Target, a DUF2867 domain-containing protein from Pseudomonadota (the sequence may be one domain of it): MIRLDGSAVRVLAPIDQLYYYDVQNITLDRELSPLEAWNLITQHPQPLLRLAFRIRDAISALFGVKRIQGFSTTRVESVEIGDHLDFFLVEYTDHEALVLTERDKHLDVMTCISTAGQTVSVTSSVQVHNWFGRAYMLPVGIAHRWIVRGMLRRLQREATR
Starting design, the binder that the first variant edits: LSEEEEDEIIREFLRLVKEGNFGEAIRLAFEVVEYAKDDSDDDEVPQFLFVLFKALFDYLASLQ

Co-folded model of the target and the binder:
Amino acid sequence: MIRLDGSAVRVLAPIDQLYYYDVQNITLDRELSPLEAWNLITQHPQPLLRLAFRIRDAISALFGVKRIQGFSTTRVESVEIGDHLDFFLVEYTDHEALVLTERDKHLDVMTCISTAGQTVSVTSSVQVHNWFGRAYMLPVGIAHRWIVRGMLRRLQREATR
Amino acid sequence: LSEEEEDEIIREFLRLVKEGNFGEAIRLAFEVVEYAKDDSDDDEVPQFLFVLFKALFDYLASLQ
Repeated sequence: MIRLDGSAVRVLAPIDQLYYYDVQNITLDRELSPLEAWNLITQHPQPLLRLAFRIRDAISALFGVKRIQGFSTTRVESVEIGDHLDFFLVEYTDHEALVLTERDKHLDVMTCISTAGQTVSVTSSVQVHNWFGRAYMLPVGIAHRWIVRGMLRRLQREATR
Repeated sequence: LSEEEEDEIIREFLRLVKEGNFGEAIRLAFEVVEYAKDDSDDDEVPQFLFVLFKALFDYLASLQ
């Protein structure tokens, strides 16, 4: 994990060494902490997405891995390094950044939710470890940009209420 | 979608995955999208597919 110059943004490695790098941001009419942004994004019910998470949890149970107590729409009041939010490990947190990761033998994924004043940024980085990870990321990389955009638009709607 | 419809969809996905029928699991994912897309935000469809696709890939990865 490295911090990008002049910001609170963390990524897996220098940008030129990443298999995938995406940054999207939105400016709100108020300041939020990274954890507050996480809570607003995850609190709002989304019926189809909720079904997707239920299916994911059911499939994950088949191989007994990554069953994490973080699958909840409940507001999270505080986090520490080593905690889990949903399936993600909290690798770093402070007042300006929340760094969530999922790492395995095929790829590492990092999502950094960071703030600068009223601006919230979601920065995603991926390193692949083998050809299976590379193949997995081709379709996923395209869809991921749309997903982050939708999350930020939802955050803006929820924050201005 | 009703809670009963969701439960049946979940059971069907589990059955297909347990049987190794991943082609039919992917087909079911698109069928669910077609059934639910009129009642969901534009953002939910790609999010649904992404979460499911990742779950199937994670399961396949566990078999290696």
Every complex described here is a computer model, and every effect on binding is a prediction drawn from those modelled interfaces, not a measurement.

On helix 3 of the binder, Asp43 packs on the target's Gly150, and Phe57 packs on the target's Phe132 and Tyr136. Thinking about aspartate 43 to glutamate together with phenylalanine 57 to isoleucine for the binder. Worth it?

Prediction: Not for binding; no change expected. Glu43 still rests on Gly150 and now forms salt bridges with the target's Arg154 and Arg157, while Ile57 keeps Tyr136 but loses Phe132. A gain in charge pairing may offset a loss of aromatic packing, though the paired edits can't show this. The starting design remains the best design so far.

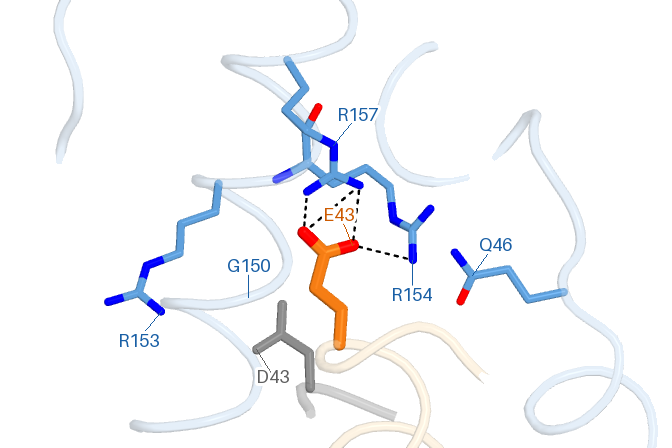
Aspartate 43 to glutamate in close-up, with the old side chain gray, the new one orange and the target's Gly150, Arg154 and Arg157 among the residues in blue. Throughout, dashed lines are the polar contacts of just the one model drawn; the text counts only contacts that most of the models share.

Glu6, on the binder's helix 1, makes salt bridges with the target's Arg50 and Arg54 and packs on Leu51. Relative to the best design so far, would glutamate 6 to alanine be expected to raise or lower binding to the target?

Prediction: Neither; it would likely leave binding unchanged. Ala6 makes only slight contact with Leu51 and Arg54, but the binder's Glu3 picks up a salt bridge with Arg54. Another acid taking over part of the charge pairing is a plausible reason the loss is tolerated. The edit is not carried forward.

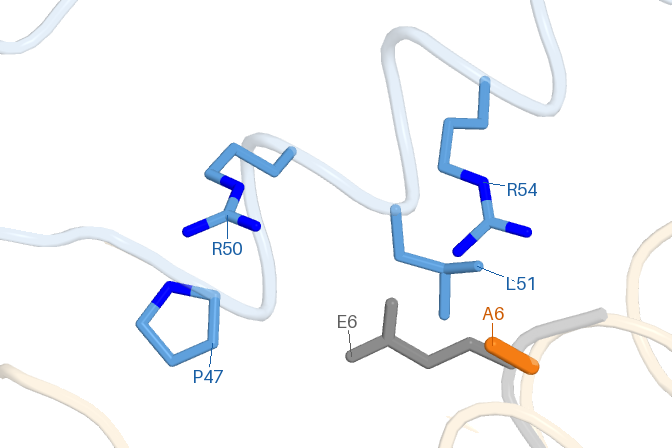
Glutamate 6 to alanine, drawn with the target's Arg50, Leu51 and Arg54.

Asp43 comes up again, this time alone, with the same starting contact on the target's Gly150. If it isn't too much trouble, could you let me know whether aspartate 43 to glutamate is likely to hurt the interaction with the target?

Prediction: No, the interaction probably stays the same. Glu43 forms a salt bridge with the target's Arg157 and gives up its packing on Gly150. The longer acid probably reaches the arginine more easily, yet this one charge pair isn't predicted to shift the balance. The best design so far is still the starting one.

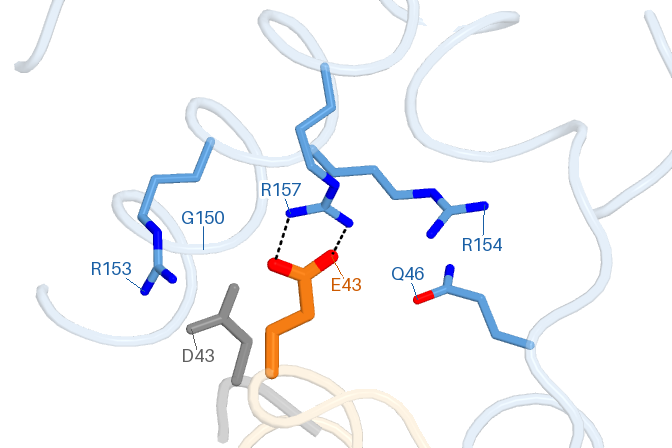
Aspartate 43 to glutamate as a single edit, drawn with the target's Gly150, Arg154 and Arg157.

Two more helix 3 residues change together. The binder's Leu52 packs on the target's Ile55, and its Tyr59 packs on the target's Ile59, Leu62 and Phe63. Tell me whether leucine 52 to histidine plus tyrosine 59 to phenylalanine leaves the binder binding the target better or worse than the best design so far.

Prediction: Worse, and by a large margin. The model can no longer place this variant on the target with confidence, so there are no new contacts to read. A polar histidine is probably a poor partner for greasy Ile55, but with two edits at once the blame can't be assigned. Neither is kept.

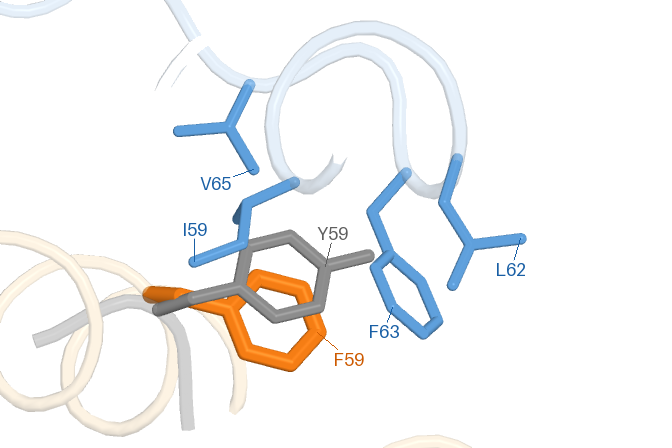
Tyrosine 59 to phenylalanine, drawn with the target's Ile59, Leu62 and Phe63.

Ile9, on helix 1 of the binder, packs on the target's Leu51. Thinking about isoleucine 9 to valine for the binder. Worth it?

Prediction: Not for binding; no change expected. The smaller Val9 only grazes the target's Leu51 and Ile55, and the binder's Ser40 lets go of the target's Leu48. The side chain stays greasy and loses little bulk, which may be why the modelled cost is negligible. The best design so far keeps its isoleucine.

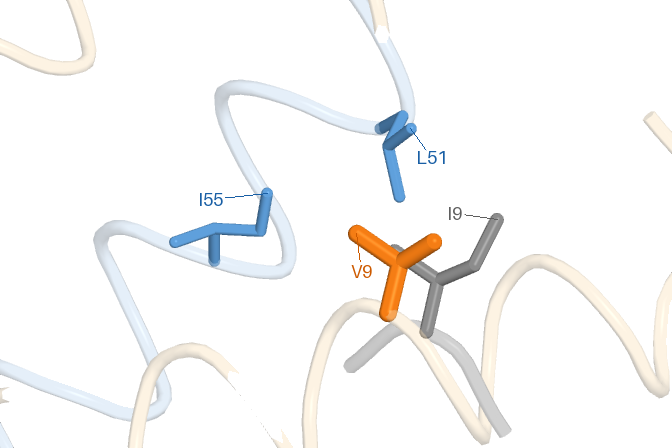
Isoleucine 9 to valine, drawn with the target's Leu51 and Ile55.

The binder's Phe48 packs on the target's Leu48, Leu51 and Ala52, and its Phe50 packs on the target's Val140 and Ile147. Relative to the best design so far, would phenylalanine 48 to arginine with phenylalanine 50 to methionine be expected to raise or lower binding to the target?

Prediction: Lower it, most likely, and sharply. The model finds no pose it trusts for this pair. A charged arginine among Leu48, Leu51 and Ala52 is a likely source of trouble, but the variant doesn't separate it from the methionine. Both edits are dropped.

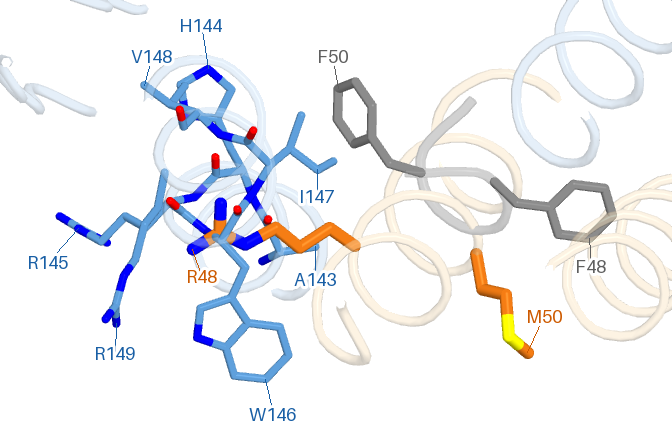
Phenylalanine 48 to arginine and phenylalanine 50 to methionine, laid onto the earlier design's pose and drawn with target residues including Ala143, Trp146 and Ile147.

Phe53 of the binder, also on helix 3, has no lasting contact with the target. If it isn't too much trouble, could you let me know whether phenylalanine 53 to tyrosine is likely to hurt the interaction with the target?

Prediction: No, it should actually help, by a clear margin. The Tyr53 side chain hydrogen-bonds to the backbone of the target's Tyr136 and packs on Tyr136, Pro139 and Val140. The added hydroxyl probably supplies the polar contact while the ring still suits greasy neighbors. This edit is carried forward, and the variant becomes the best design so far.

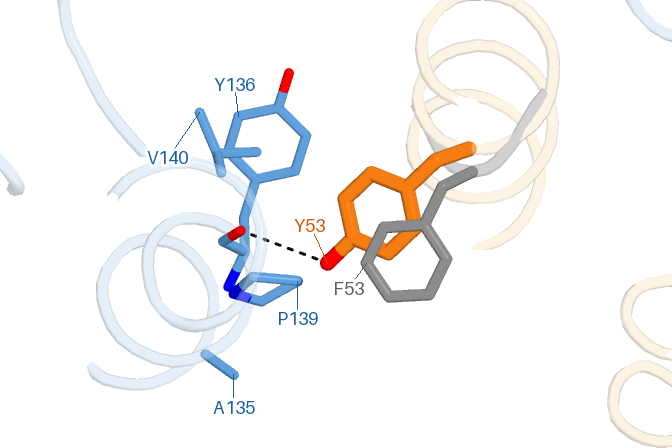
Phenylalanine 53 to tyrosine, drawn with the target's Tyr136, Pro139 and Val140.

Asp7, on helix 1 of the binder, forms a salt bridge with the target's Arg54. Tell me whether aspartate 7 to glutamate leaves the binder binding the target better or worse than the best design so far, which now carries Tyr53.

Prediction: Neither; binding looks about equal. Glu7 keeps the salt bridge with Arg54, and the binder's Glu3 adds another to the same arginine. One acid replaces another, so the charge match is preserved; crowding more acids around a single arginine may add little. Aspartate stays in the best design so far.

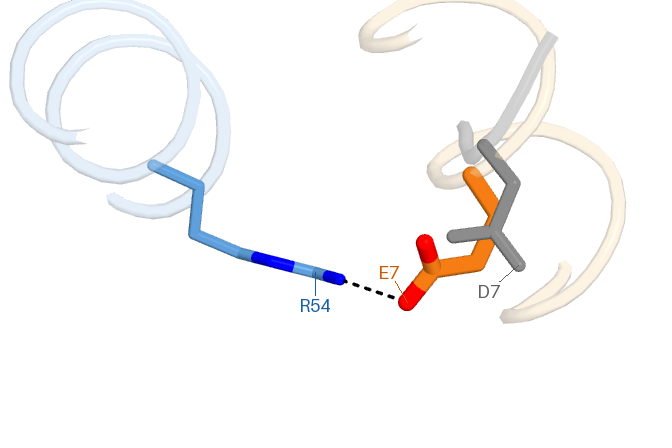
Aspartate 7 to glutamate, drawn with the target's Arg54.

Near the end of helix 3, the binder's Ala61 packs on the target's Phe132. Thinking about alanine 61 to leucine for the binder. Worth it?

Prediction: Not for binding; no change expected. Leu61 packs on the target's His106 instead of Phe132, and the binder's Pro46 gains a contact with the target's Ile147. The larger side chain seems to swap one neighbor for another rather than add to the total. Alanine is retained.

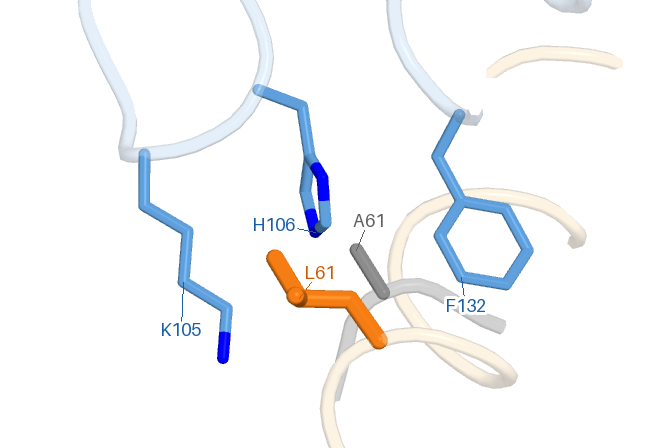
Alanine 61 to leucine, drawn with the target's Lys105, His106 and Phe132.

Tyr59 of the binder packs on the target's Ile59, Leu62 and Phe63. Relative to the best design so far, would tyrosine 59 to valine be expected to raise or lower binding to the target?

Prediction: Neither; it would likely leave binding unchanged. Val59 keeps only Phe63. The binder's Val17 moves from the target's Leu62 to Phe63, and its Ser62 loses Phe63. On contacts alone a drop might be expected, and they don't explain why none is predicted. The edit is not kept.

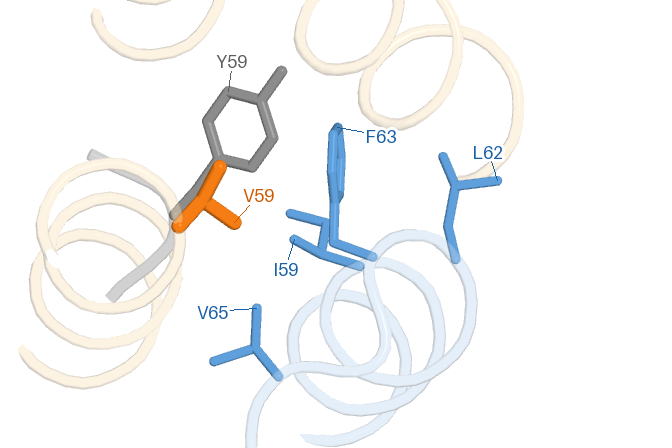
Tyrosine 59 to valine, drawn with the target's Ile59, Leu62 and Phe63.

Back at Phe48 of the binder, which packs on the target's Leu48, Leu51 and Ala52. If it isn't too much trouble, could you let me know whether phenylalanine 48 to glutamine is likely to hurt the interaction with the target?

Prediction: Yes, it likely hurts it, and badly. Confidence in the modelled pose collapses, leaving no contacts to compare. Here the edit stands alone, so the predicted loss belongs to it. A polar amide probably can't replace an aromatic ring against such greasy neighbors. Phenylalanine stays.

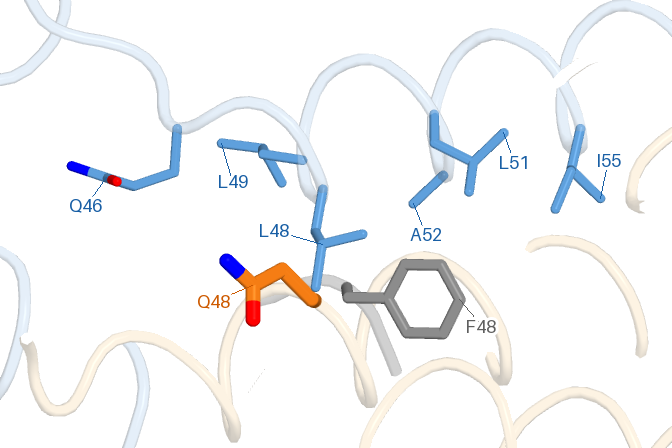
Phenylalanine 48 to glutamine, drawn with the target's Leu48, Leu51 and Ala52.

Asp58, on the binder's helix 3, sits close to the target's Glu102, two negative charges near each other. Tell me whether aspartate 58 to serine leaves the binder binding the target better or worse than the best design so far.

Prediction: Neither; binding looks about equal. Ser58 removes the like charge but only brushes the target's Phe63. The repulsion was perhaps too weak to matter much, and serine offers little in its place. The best design so far is unchanged.

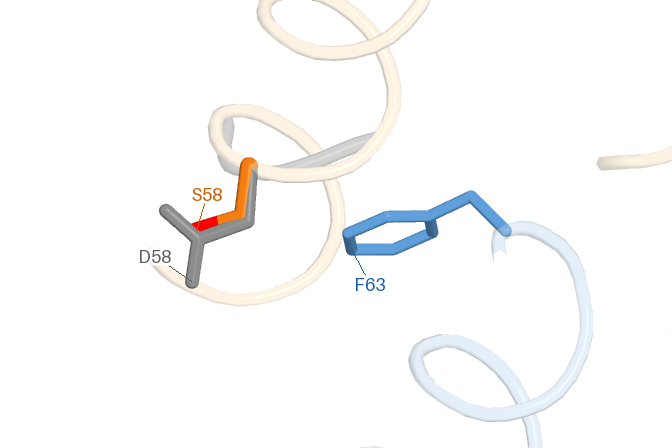
Aspartate 58 to serine, drawn with the target's Phe63.

Phe48 once more, with the same contacts on the target's Leu48, Leu51 and Ala52. Thinking about phenylalanine 48 to tyrosine for the binder. Worth it?

Prediction: Not for binding; no change expected. Tyr48 still packs on Leu48 and Ala52, though not on Leu51. Around it, the side chains of the binder's Ser40 and Glu44 gain hydrogen bonds to the backbone of the target's Leu48 and Gln46 respectively, while Glu44 stops packing on Leu48. Keeping an aromatic ring is the likely reason this edit is tolerated. It is not carried forward.

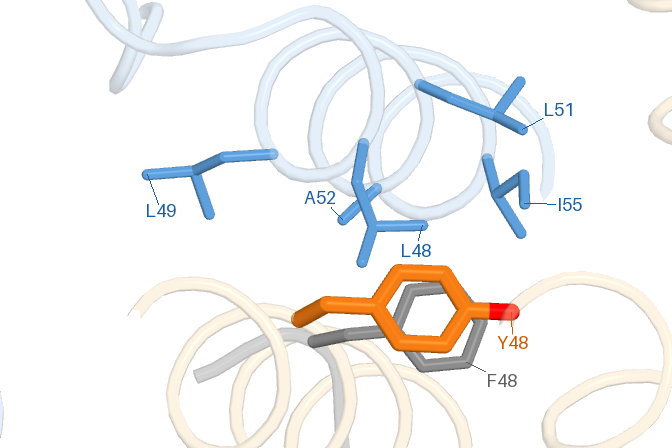
Phenylalanine 48 to tyrosine, drawn with the target's Leu48, Leu51 and Ala52.

Ile10, on helix 1 of the binder, packs on the target's Leu51 and Arg54. Relative to the best design so far, would isoleucine 10 to proline be expected to raise or lower binding to the target?

Prediction: Neither; it would likely leave binding unchanged. Pro10 holds Leu51 and Arg54 and adds Ile55, which the binder's Phe48 also reaches. In exchange, the binder's Glu6, Leu14 and Val17 lose their packing on the target's Leu51, Ile59 and Leu62 in turn. Gains and losses may roughly cancel. Proline is usually awkward inside a helix, so this result deserves caution. Isoleucine stays.

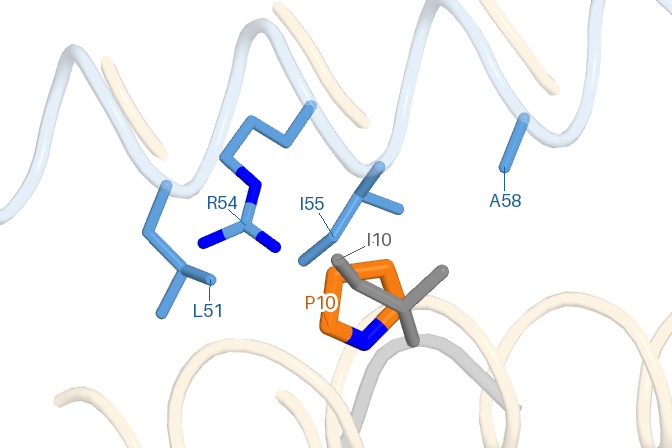
Isoleucine 10 to proline, drawn with the target's Leu51, Arg54 and Ile55.

Val17, further along helix 1, packs on the target's Ile59 and Leu62. If it isn't too much trouble, could you let me know whether valine 17 to threonine is likely to hurt the interaction with the target?

Prediction: No, the interaction probably stays the same. Thr17 keeps Leu62 but not Ile59, and the binder's Tyr59 loses Ile59 too. Threonine is close to valine in size, which may limit the damage from its added polarity. The best design so far keeps valine.

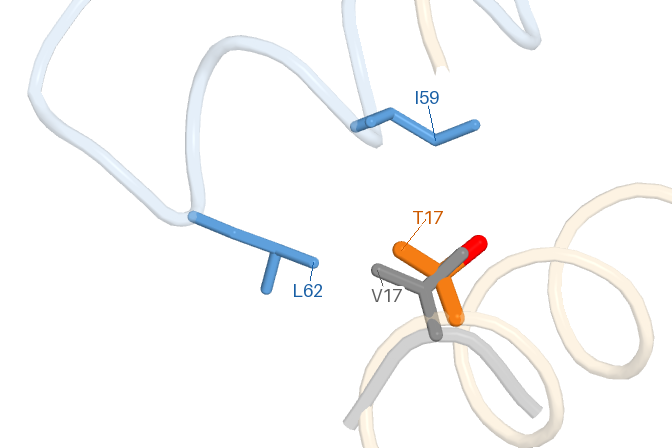
Valine 17 to threonine, drawn with the target's Ile59 and Leu62.

At the two ends of the binder, Leu1 lightly touches the target's Leu51 and Leu60 lightly touches the target's Phe132. Tell me whether leucine 1 to valine with leucine 60 to phenylalanine leaves the binder binding the target better or worse than the best design so far.

Prediction: Neither; binding looks about equal. Phe60 now packs properly on Phe132, as a larger aromatic side chain plausibly would, while Val1 has no lasting contact. The fuller packing isn't predicted to bring a gain, and the contacts don't say why. Both edits are set aside.

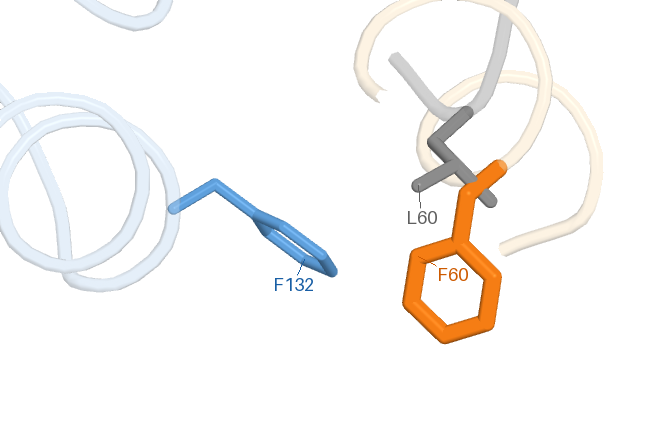
Leucine 60 to phenylalanine, drawn with the target's Phe132.

In the middle of helix 3, the binder's Phe50 packs on the target's Val140 and Ile147, and its Leu52 packs on the target's Ala52 and Ile55. Thinking about phenylalanine 50 to tyrosine and leucine 52 to tyrosine for the binder. Worth it?

Prediction: Probably not; binding is predicted to fall, by a clear margin. Tyr50 keeps both of its contacts, but Tyr52 hardly meets Ile55 and loses Ala52, and Tyr53 loses its hydrogen bond to the backbone of the target's Tyr136. Tyrosine's bulk may fit poorly at 52, but the two edits aren't separated. Neither is kept.

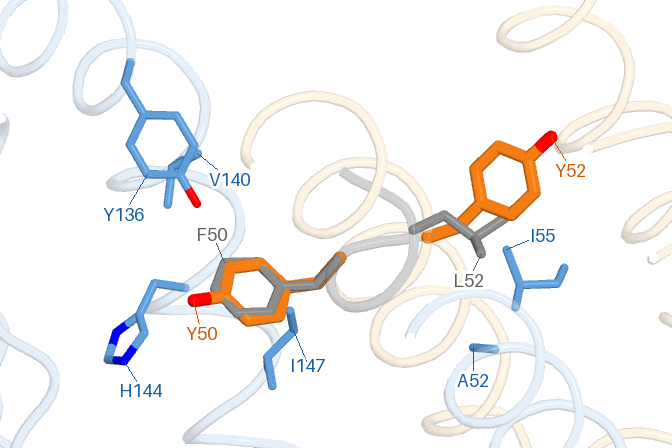
Phenylalanine 50 to tyrosine and leucine 52 to tyrosine, drawn with the target's Ala52, Ile55, Val140 and Ile147.

Ile10 of the binder again, packing on the target's Leu51 and Arg54. Relative to the best design so far, would isoleucine 10 to valine be expected to raise or lower binding to the target?

Prediction: Neither; it would likely leave binding unchanged. Val10 keeps Arg54 but not Leu51, and the binder's Leu14 loses the target's Ile59. Valine is only slightly smaller and just as greasy, which may explain the small effect. Isoleucine remains in the best design so far.

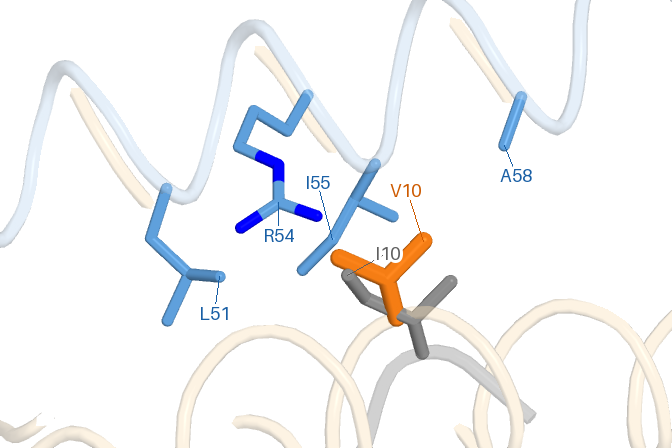
Isoleucine 10 to valine, drawn with the target's Leu51, Arg54 and Ile55.

At the start of helix 3, the binder's Pro46 packs on the target's Trp146, while Phe50 packs on the target's Val140 and Ile147. If it isn't too much trouble, could you let me know whether proline 46 to leucine with phenylalanine 50 to methionine is likely to hurt the interaction with the target?

Prediction: No, it should actually help, and by a large margin. Leu46 packs on both Trp146 and Ile147, and Met50 holds Val140 and Ile147 while adding Ala143. Longer, flexible greasy side chains probably suit this surface, but the gain belongs to the pair, not to either edit alone. Both are carried forward.

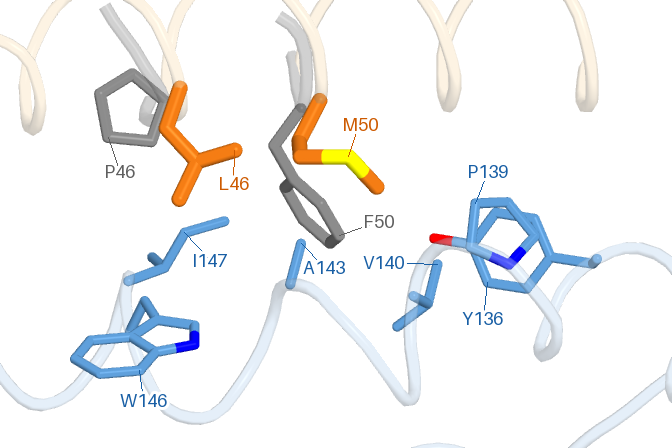
Proline 46 to leucine and phenylalanine 50 to methionine, drawn with the target's Val140, Ala143, Trp146 and Ile147.

That variant is the best design overall. It differs from the starting design by Leu46, Met50 and Tyr53, and is predicted to bind far better.
Final design: LSEEEEDEIIREFLRLVKEGNFGEAIRLAFEVVEYAKDDSDDDEVLQFLMVLYKALFDYLASLQ

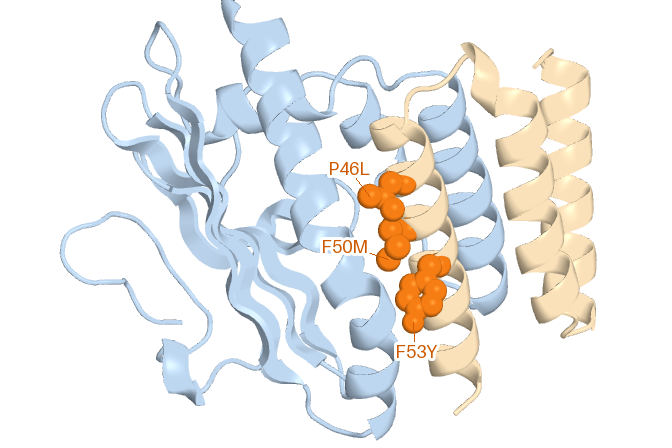
The whole final complex, with the target pale blue, the binder pale orange and the side chains that differ from the start shown as orange spheres.

What does this target want from a binder? The predictions favor a greasy helix 3 flanked by well-placed charges. Position 48 needs an aromatic ring against the target's Leu48 and Ala52: tyrosine is tolerated, glutamine is predicted to be very damaging, and arginine fails in a paired variant. Position 53 favors tyrosine, which both packs and hydrogen-bonds beside the target's Tyr136. Positions 46 and 50 favor leucine and methionine together, facing Val140, Ala143, Trp146 and Ile147; their separate shares are unknown, and methionine 50 also appears in the failed pair with arginine 48. Position 52 is best left as leucine against Ile55, since histidine and tyrosine there both come with predicted losses, though each time alongside another edit.

On helix 1, acids suit the target's Arg54, but no single one looks essential: alanine is tolerated at 6, and either acid serves at 7. Positions 9, 10 and 17 accept modest changes without a predicted gain, as does 59 when changed to valine. Lys54 pairs with the target's Glu102 in the final model, a sensible contact to keep, though no variant tests it. Above all, avoid putting polar or charged side chains where the binder's Phe48 sits, and don't assume that an extra contact or salt bridge will improve binding: several variants here gain one and are still predicted to do no better.